# Mutating a minibinder against a bacterial four-helix bundle protein

The target was a four-helix bundle protein from bacteria. Its binding site was a largely helical surface on which a strip of leucine, isoleucine and valine side chains lay among acidic and basic residues.

Target sequence: MTELELKERFKKFSIRIIKMVDSMPDTISGRAIGSQVVRSGTSPAANYRAACLGKSEKDFLNKLKMVEEELDETSHWLEVIMETGMLPENRVKPLYTECLELLKIIISSIVSTRKHLDCIK

Starting sequence of the 74-residue minibinder: SEEEEEREFLEWAIRLLIKVLGKDGSPELAKIYAKKFNKLIEKGKYKEAEELFDKVLEIYLKNGSPEALKKFAQ

Computed backbone of the complex, before any changes:
């Protein structure tokens, strides 16, 4: 998977998160959780783009770790949304699955980047 | 030391992979792989643990699901 393909995938993920949040209940918890997941779920796209524009591989690695943390947080909020029944599971599950796919890809990228950094030192 | 840092990074990466496997697959599948990794690390077989990690991740990304990892665990 190329950097361009992954940037597009994160952008699409951000858009799906936004659309999901717009459907959440207008309750205290719905608004609070919606605020958290829209931030954590859209930040990966921005941070991955910033990682690709960085000039050092160490900066790239650090930003990938930020993306991993944001995706992990997003996976947590998606679990909470499903377990509370705020939205039907069939609405949230595909997005949760994509979040985990992106996590696996980012973990792989972190490991590869770290190995490359270790080789050139 | 550099060797100690490499070991810590590998163990961190393994923990992340196992967490994702538990979420995407099942807690039982995650436990199977956690045991496999723990045995290797307890025996000091860090190169083998890294090779297993790389293989598990390759299978997982290639198939997009934990089903192939259930077969691989056999």
């Amino acid at each position: 998977m190329t950097e361009l393909e992954l940037k597009e995938r994160f952008k699409k993920f951000s858009i799906r998160i936004i659309k999901m949040v717009d459907s959440m209940p207008d309750t205290i918890s719905g608004r609070a959780i919606g605020s958290q997941v829209v931030r954590s779920g859209t930040s990966p796209a921005a941070n991955y783009r910033a990682a690709c524009l960085g000039k050092s591989e160490k900066d790239f690695l650090n930003k990938l770790k930020m993306v991993e943390e944001e995706l992990d947080e997003t996976s947590h909020w998606l679990e909470v949304i499903m377990e509370t029944g705020m939205l039907p599971e069939n609405r949230v599950k595909p997005l949760y699955t994509e979040c985990l796919e992106l996590l696996k890809i980012i973990i792989s990228s972190i490991v590869s980047t770290r190995k490359h950094l270790d080789c050139i030192k | 030391s550099e060797e100690e840092e490499e070991r810590e990074f590998l163990e961190w990466a393994i923990r992340l992979l196992i967490k994702v496997l538990g979420k995407d697959g099942s807690p039982e599948l995650a436990k199977i792989y956690a045991k496999k990794f723990n045995k290797l690390i307890e025996k000091g077989k860090y190169k083998e643990a890294e090779e297993l990690f790389d293989k598990v991740l390759e299978i997982y990304l290639k198939n997009g699901s934990p089903e192939a990892l259930k077969k691989f665990a056999q």

All structures and effects on binding described here were computed rather than measured.

The binder met the target through its first and third helices. From the first, Phe9, Trp12, Leu16 and Val20 covered much of the target's nonpolar strip, including Leu103, Ile107, Ile110 and Val111. The third lay along the target from Lys104 to Lys115. Each step introduced one mutation into the reference, meaning the best binder so far, which at first was the starting design.

## Step 1: Lysine 23 to arginine

The predicted effect of lysine 23 to arginine on binding was strongly detrimental. Lys23, in the binder's first helix, formed a salt bridge with target Glu79 and rested against target Leu100. Arginine kept both, adding a salt bridge to target Asp72 and a hydrogen bond to target Ser75. These richer contacts did not explain the loss, and lysine was retained.

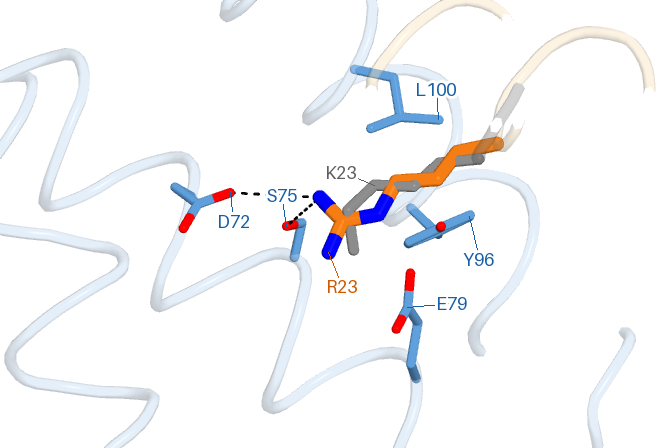
Lysine 23 to arginine, with the old side chain in gray, the new one in orange, and target Asp72, Ser75, Glu79, Tyr96 and Leu100 in blue. Here and below, any dashes link polar atoms that lie close in one sampled model; the discussion ignores those that don't recur across predictions.

## Step 2: Serine 65 to asparagine

The binder was altered by mutating serine 65 to asparagine, and its modelled grip on the target loosened. Either side chain at this loop position only grazed target Lys104, so the contacts offered no clear cause. The reference was unchanged.

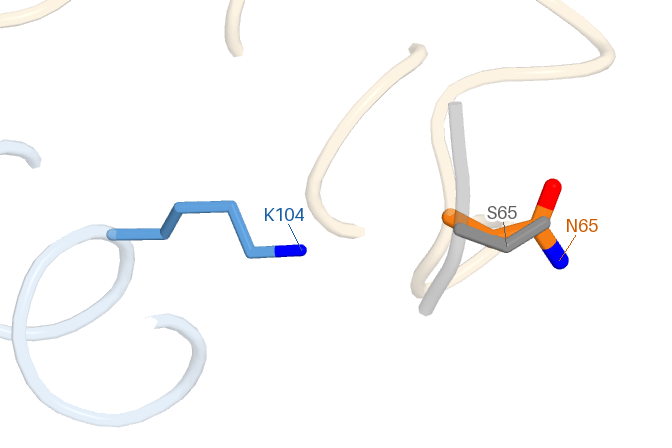
Serine 65 to asparagine, beside target Lys104.

## Step 3: Phenylalanine 9 to isoleucine

As far as predicted binding went, phenylalanine 9 to isoleucine was highly detrimental. From the first helix, the phenylalanine ring lay against target Ile110, Val111 and Arg114, whereas isoleucine reached only Arg114. Binder Leu61 also lost contact with target Ile105. The shorter, branched side chain probably could not cover the same nonpolar patch, and the mutation was discarded.

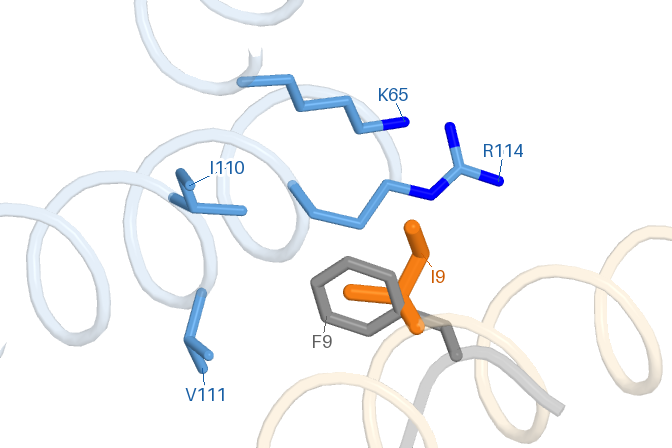
Phenylalanine 9 to isoleucine, with target Lys65, Ile110, Val111 and Arg114.

## Step 4: Lysine 19 to methionine

After mutation of lysine 19 to methionine, the binder was expected to bind more loosely. Lys19, in its first helix, made a salt bridge with target Asp72, while methionine merely brushed target Asp72 and Leu103. Methionine has a similar shape but no charge, which suggested that the ion pair was useful. Lysine stayed.

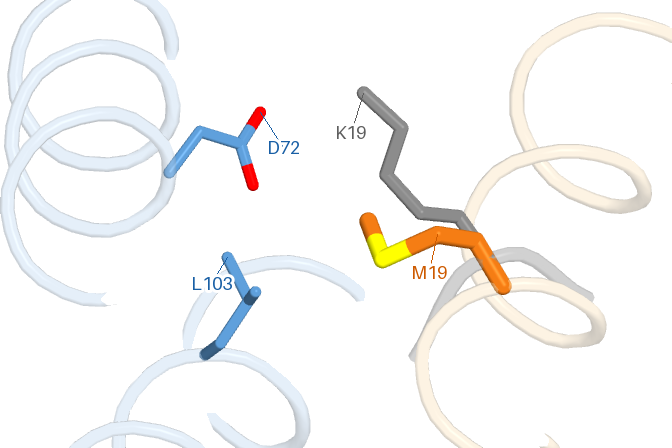
Lysine 19 to methionine, near target Asp72 and Leu103.

## Step 5: Lysine 23 to leucine

The computed effect of lysine 23 to leucine was strongly unfavorable. Leucine preserved the contact with target Leu100 but gave up the salt bridge to target Glu79. That loss may have contributed, although charge alone could not explain the preference for lysine, since arginine had kept the bridge and also fared badly. The reference stood.

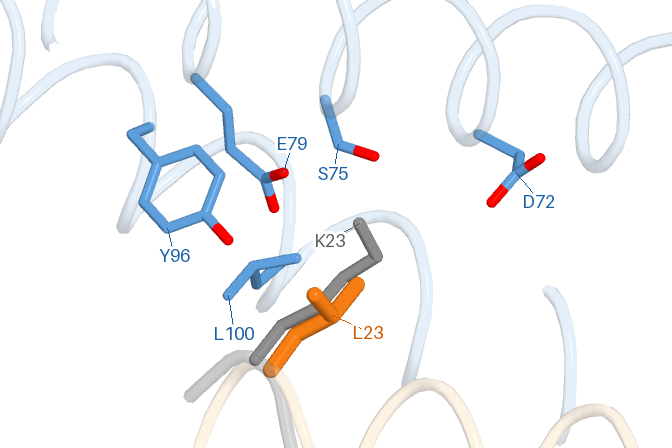
Lysine 23 to leucine, with target residues including Glu79 and Leu100.

## Step 6: Leucine 17 to glutamine

Changing leucine 17 to glutamine loosened the binder's predicted grip. Both residues made only glancing contact with target Ile107. A polar side chain here may have disturbed the packing of the first helix within the binder, though the interface gave no evidence either way. Leucine was kept.

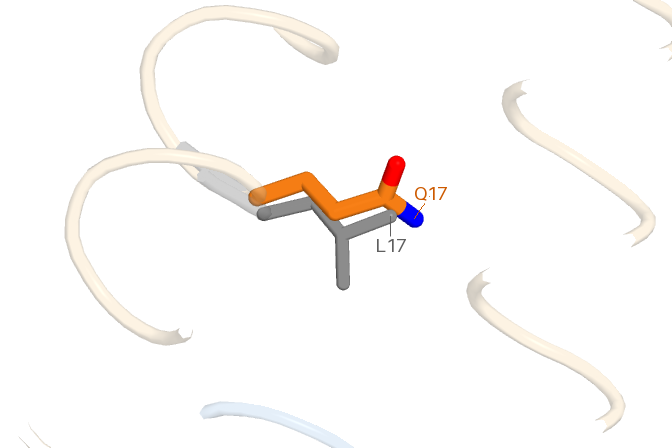
Leucine 17 to glutamine, with no target residue near enough to be drawn.

## Step 7: Valine 20 to leucine

For predicted binding, valine 20 to leucine was beneficial. Valine, in the first helix, contacted target Leu103 and Lys104, and leucine extended this coverage to target Leu100. Elsewhere, binder Trp12 gained contact with target Lys65, while binder Leu61 parted from target Ile105. One extra carbon appeared to give a better fit against the nonpolar strip, and this design became the reference.

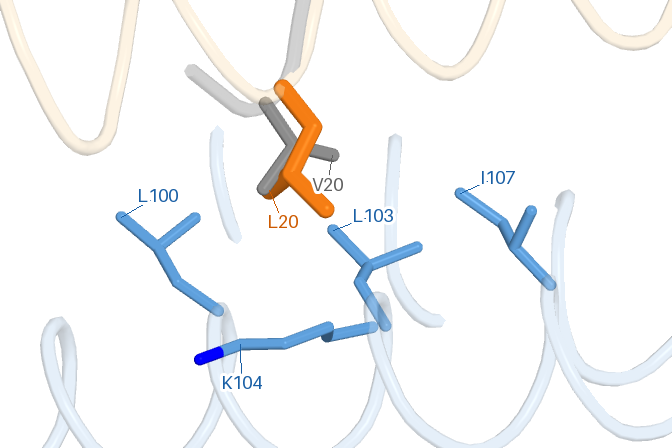
Valine 20 to leucine, with target Leu100, Leu103, Lys104 and Ile107.

## Step 8: Leucine 20 to phenylalanine

After mutation of leucine 20 to phenylalanine, the binder was predicted to bind far more loosely. The ring kept all of leucine's partners and added target Ile107, and binder Leu57 gained target Val111. Nothing in these contacts accounted for the decline, although a rigid ring may have been too bulky to sit comfortably between the helices. Leu20 remained in the reference.

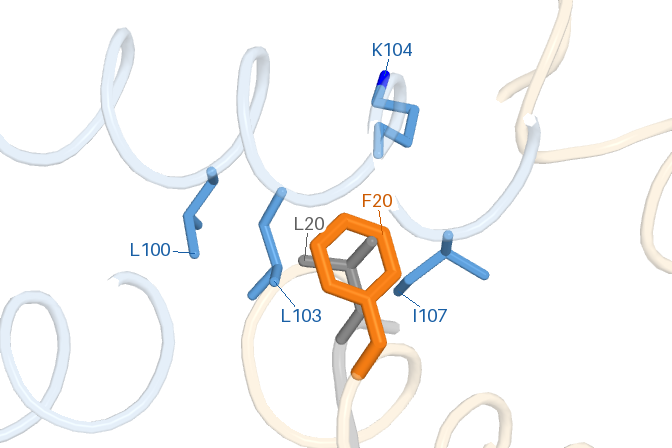
Leucine 20 to phenylalanine, with target Leu100, Leu103, Lys104 and Ile107.

## Step 9: Leucine 20 to tyrosine

The modelled effect of leucine 20 to tyrosine was severely detrimental. Tyrosine hydrogen-bonded to target Glu68 and Asp72 and lay against target Leu103 and Ile107, but left Leu100 and Lys104. Binder Trp12 also lost target Lys65. Taken with the phenylalanine result, this suggested that the position suited an aliphatic side chain better than an aromatic one. Leucine was again retained.

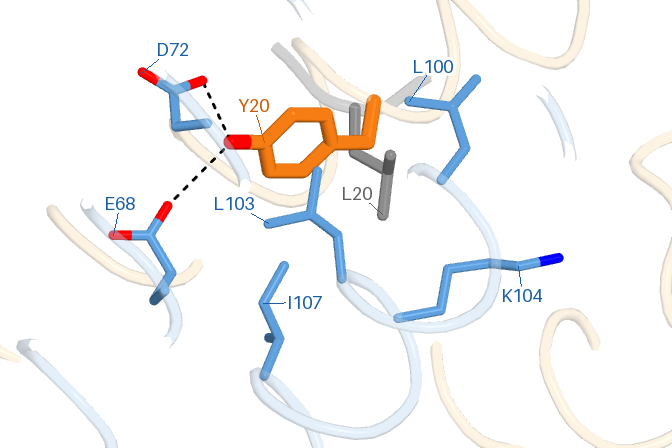
Leucine 20 to tyrosine, with target Glu68, Asp72, Leu100, Leu103, Lys104 and Ile107.

## Step 10: Glutamate 6 to aspartate

The binder was altered by mutating glutamate 6 to aspartate, which left its predicted grip about as it was. In the first helix, aspartate gained a salt bridge to target Arg114 but, like glutamate, sat near the negative charge of target Asp118. Ion pairs exposed to water often contribute little, as may have happened here. The mutation was not carried forward.

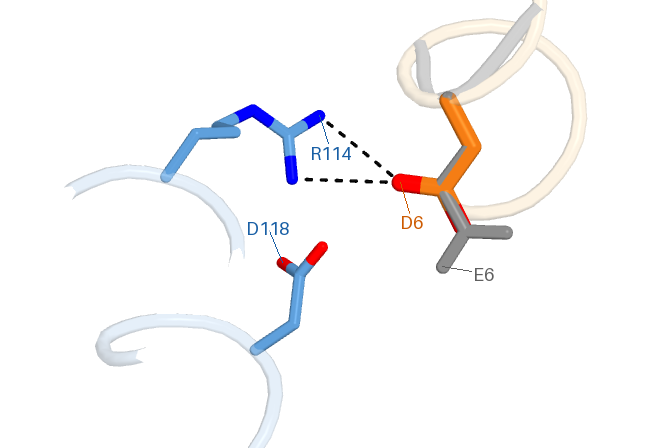
Glutamate 6 to aspartate, near target Arg114 and Asp118.

## Step 11: Leucine 61 to phenylalanine

As far as computed binding went, leucine 61 to phenylalanine was detrimental. Both side chains reached from the binder's third helix to target Lys104 and Ser108, but with the ring present, binder Leu57 lost its own contact with Ser108. The larger residue may have crowded its neighbor one turn away. The reference kept leucine.

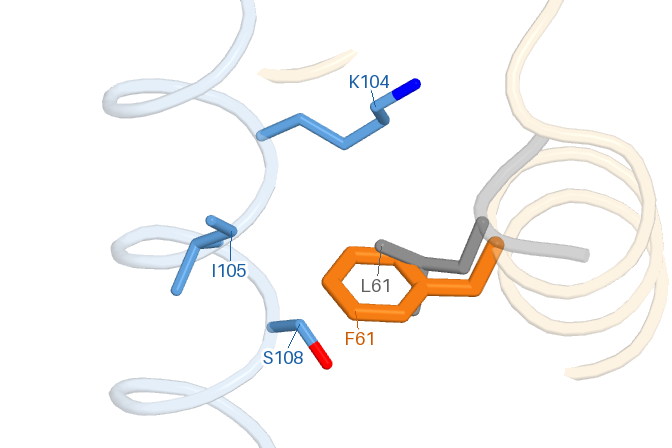
Leucine 61 to phenylalanine, with target Lys104, Ile105 and Ser108.

## Step 12: Phenylalanine 9 to valine

After mutation of phenylalanine 9 to valine, much looser binding was expected. Like isoleucine, valine held on to target Arg114 but lost target Ile110 and Val111. This strengthened the inference that a small branched residue could not replace the broad face of the ring, and the mutation was dropped.

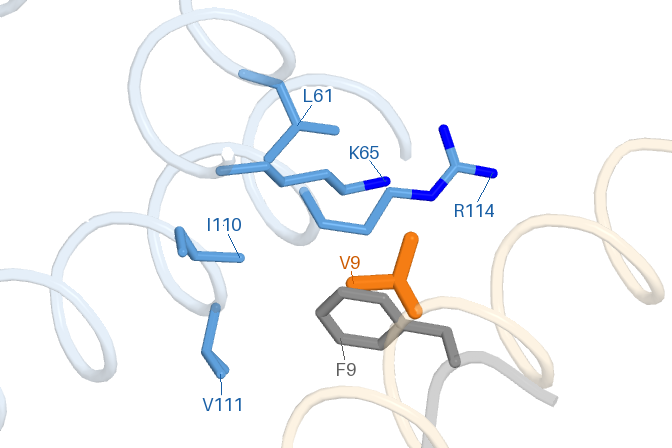
Phenylalanine 9 to valine, with target residues including Ile110, Val111 and Arg114.

## Step 13: Tyrosine 60 to histidine

The predicted effect of tyrosine 60 to histidine was unfavorable. Histidine, in the third helix, kept tyrosine's contact with target Lys104 and added a backbone hydrogen bond with it. Binder Leu61 regained target Ile105, but binder Leu20 lost target Leu103. The loss on the nonpolar strip possibly outweighed the gains, and tyrosine stayed.

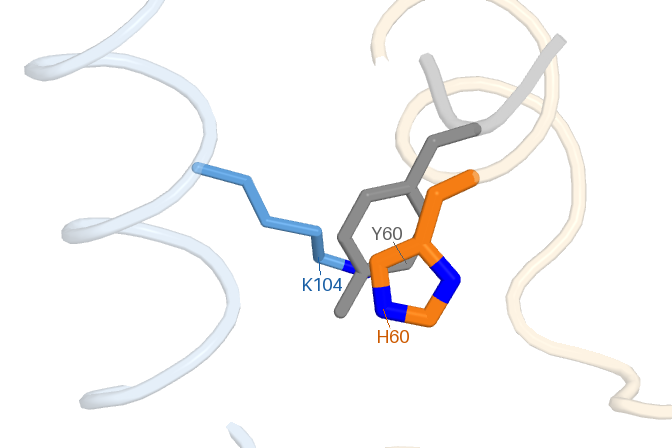
Tyrosine 60 to histidine, beside target Lys104.

## Step 14: Tryptophan 12 to tyrosine

Changing tryptophan 12 to tyrosine tightened the binder's modelled grip. Tryptophan, in the first helix, touched target Lys65 and Ile110, whereas tyrosine touched only Lys65. However, binder Leu20 now reached target Ile107, and binder Leu57 exchanged target Ser108 for Val111. The smaller ring may have let both helices settle better onto the nonpolar strip. This design, carrying Tyr12 and Leu20, became the reference.

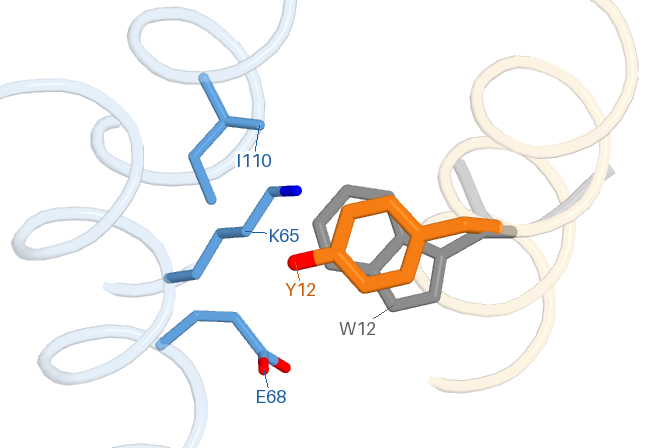
Tryptophan 12 to tyrosine, with target Lys65, Glu68 and Ile110.

## Step 15: Lysine 19 to arginine

For predicted binding, lysine 19 to arginine was essentially neutral. Arginine kept the salt bridge to target Asp72, lay against that residue, and formed another bridge to target Glu68. Alongside the methionine result, this implied that a positive charge mattered here more than additional partners did. The reference kept lysine.

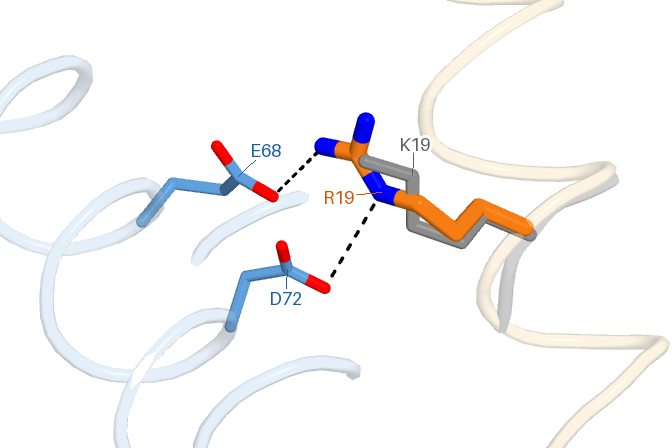
Lysine 19 to arginine, near target Glu68 and Asp72.

## Step 16: Glutamate 50 to arginine

After mutation of glutamate 50 to arginine, the binder was expected to bind much as before. Glu50, in its third helix, had formed a salt bridge with target Lys115 at the start but scarcely reached it in the current reference. Arginine made no lasting contact, although binder Lys23 gained a hydrogen bond to target Ser75. Tolerance of a charge reversal suggested a peripheral position, and the reference was unchanged.

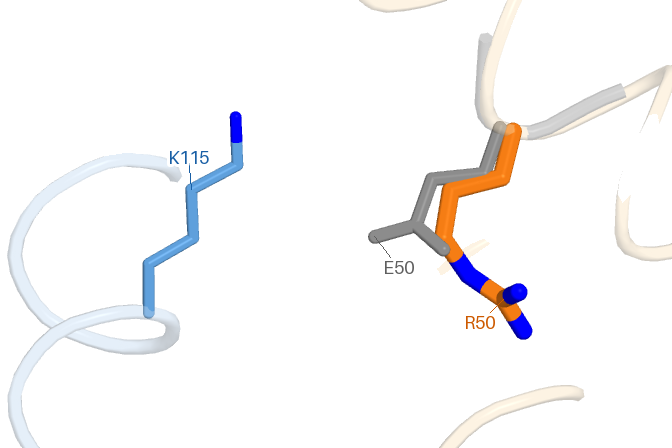
Glutamate 50 to arginine, with target Lys115.

## Step 17: Aspartate 24 to tryptophan

The computed effect of aspartate 24 to tryptophan was roughly neutral. Aspartate, in the first helix, rested on target Leu100 and formed a salt bridge with target Lys104. Tryptophan only skimmed Leu100, and the backbone hydrogen bond between binder Gly64 and target Lys104 also disappeared. These interactions were apparently dispensable, or offset in a way the contacts did not reveal. Aspartate was retained.

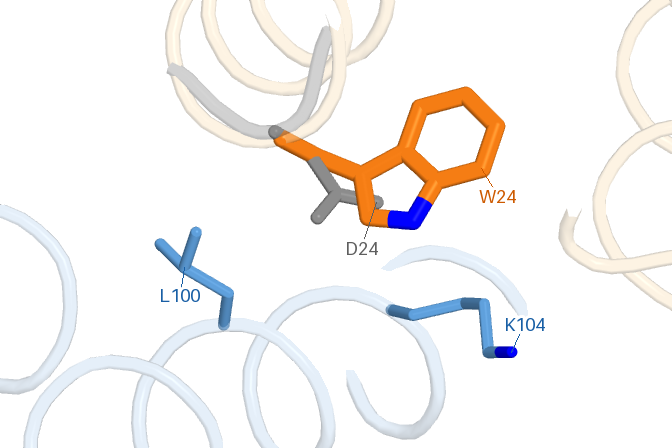
Aspartate 24 to tryptophan, near target Leu100 and Lys104.

## Step 18: Phenylalanine 9 to leucine

The binder was altered by mutating phenylalanine 9 to leucine, and its predicted grip loosened greatly. Leucine kept target Ile110 and reached the target's own Leu61, but lost Val111 and Arg114. Binder Glu6 gained a salt bridge to target Arg114, and binder Phe53 met target Ile107. Farther along the first helix, however, binder Leu20 lost target Leu100 and Ile107, and binder Lys23 also lost Leu100. The ring may therefore have helped to seat the whole helix. The mutation was discarded.

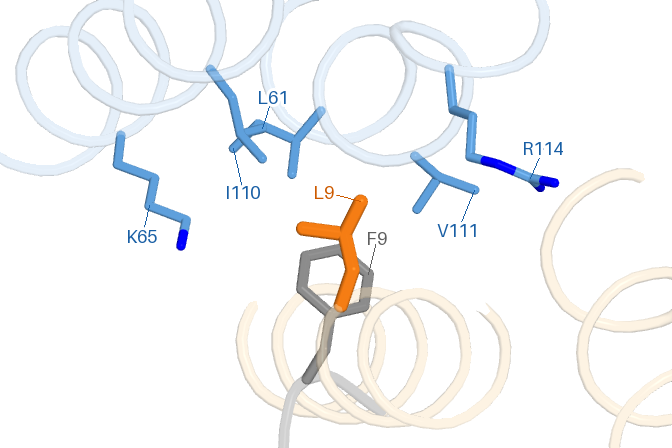
Phenylalanine 9 to leucine, with target Leu61, Lys65, Ile110, Val111 and Arg114.

## The final design: Valine 20 to leucine and tryptophan 12 to tyrosine

The best design was the reference established in step 14. With these two mutations it was predicted to bind far better than the starting design, and its interface was modelled with confidence.

Final sequence: SEEEEEREFLEYAIRLLIKLLGKDGSPELAKIYAKKFNKLIEKGKYKEAEELFDKVLEIYLKNGSPEALKKFAQ

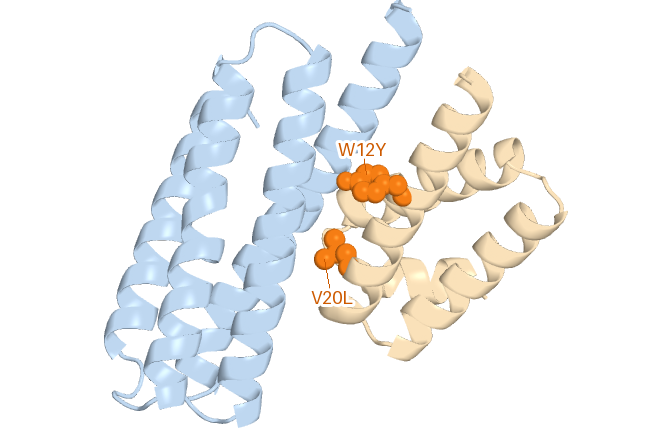
The final complex, with the target in pale blue, the binder in pale orange, and the mutated side chains Tyr12 and Leu20 as orange spheres.

## What the target wanted from a binder

The predictions favored a close fit to the target's nonpolar strip, carried mainly by the binder's first helix. They called for phenylalanine at position 9, over target Ile110, Val111 and Arg114, and leucine at position 20, over target Leu100, Leu103, Lys104 and Ile107. Tyrosine was preferred to tryptophan at position 12. Beside the strip, they favored lysine or arginine at position 19, facing target Asp72, and lysine in particular at position 23, facing target Glu79.

Binder Tyr60 and Leu61 supported the interface from the third helix and, like binder Leu17 and Ser65, outperformed the one alternative tried for each. Binder Leu16, Phe53, Asp54 and Leu57 also contacted the target but were never varied. Positions 6, 24 and 50 each tolerated a substitution without predicted gain.

The predictions argued against smaller aliphatic residues at position 9, aromatic rings at position 20, loss of charge at position 19, and arginine or leucine at position 23. Added contacts were an unreliable guide: the favored mutations were modest changes in size that appeared to improve the fit of the interface as a whole.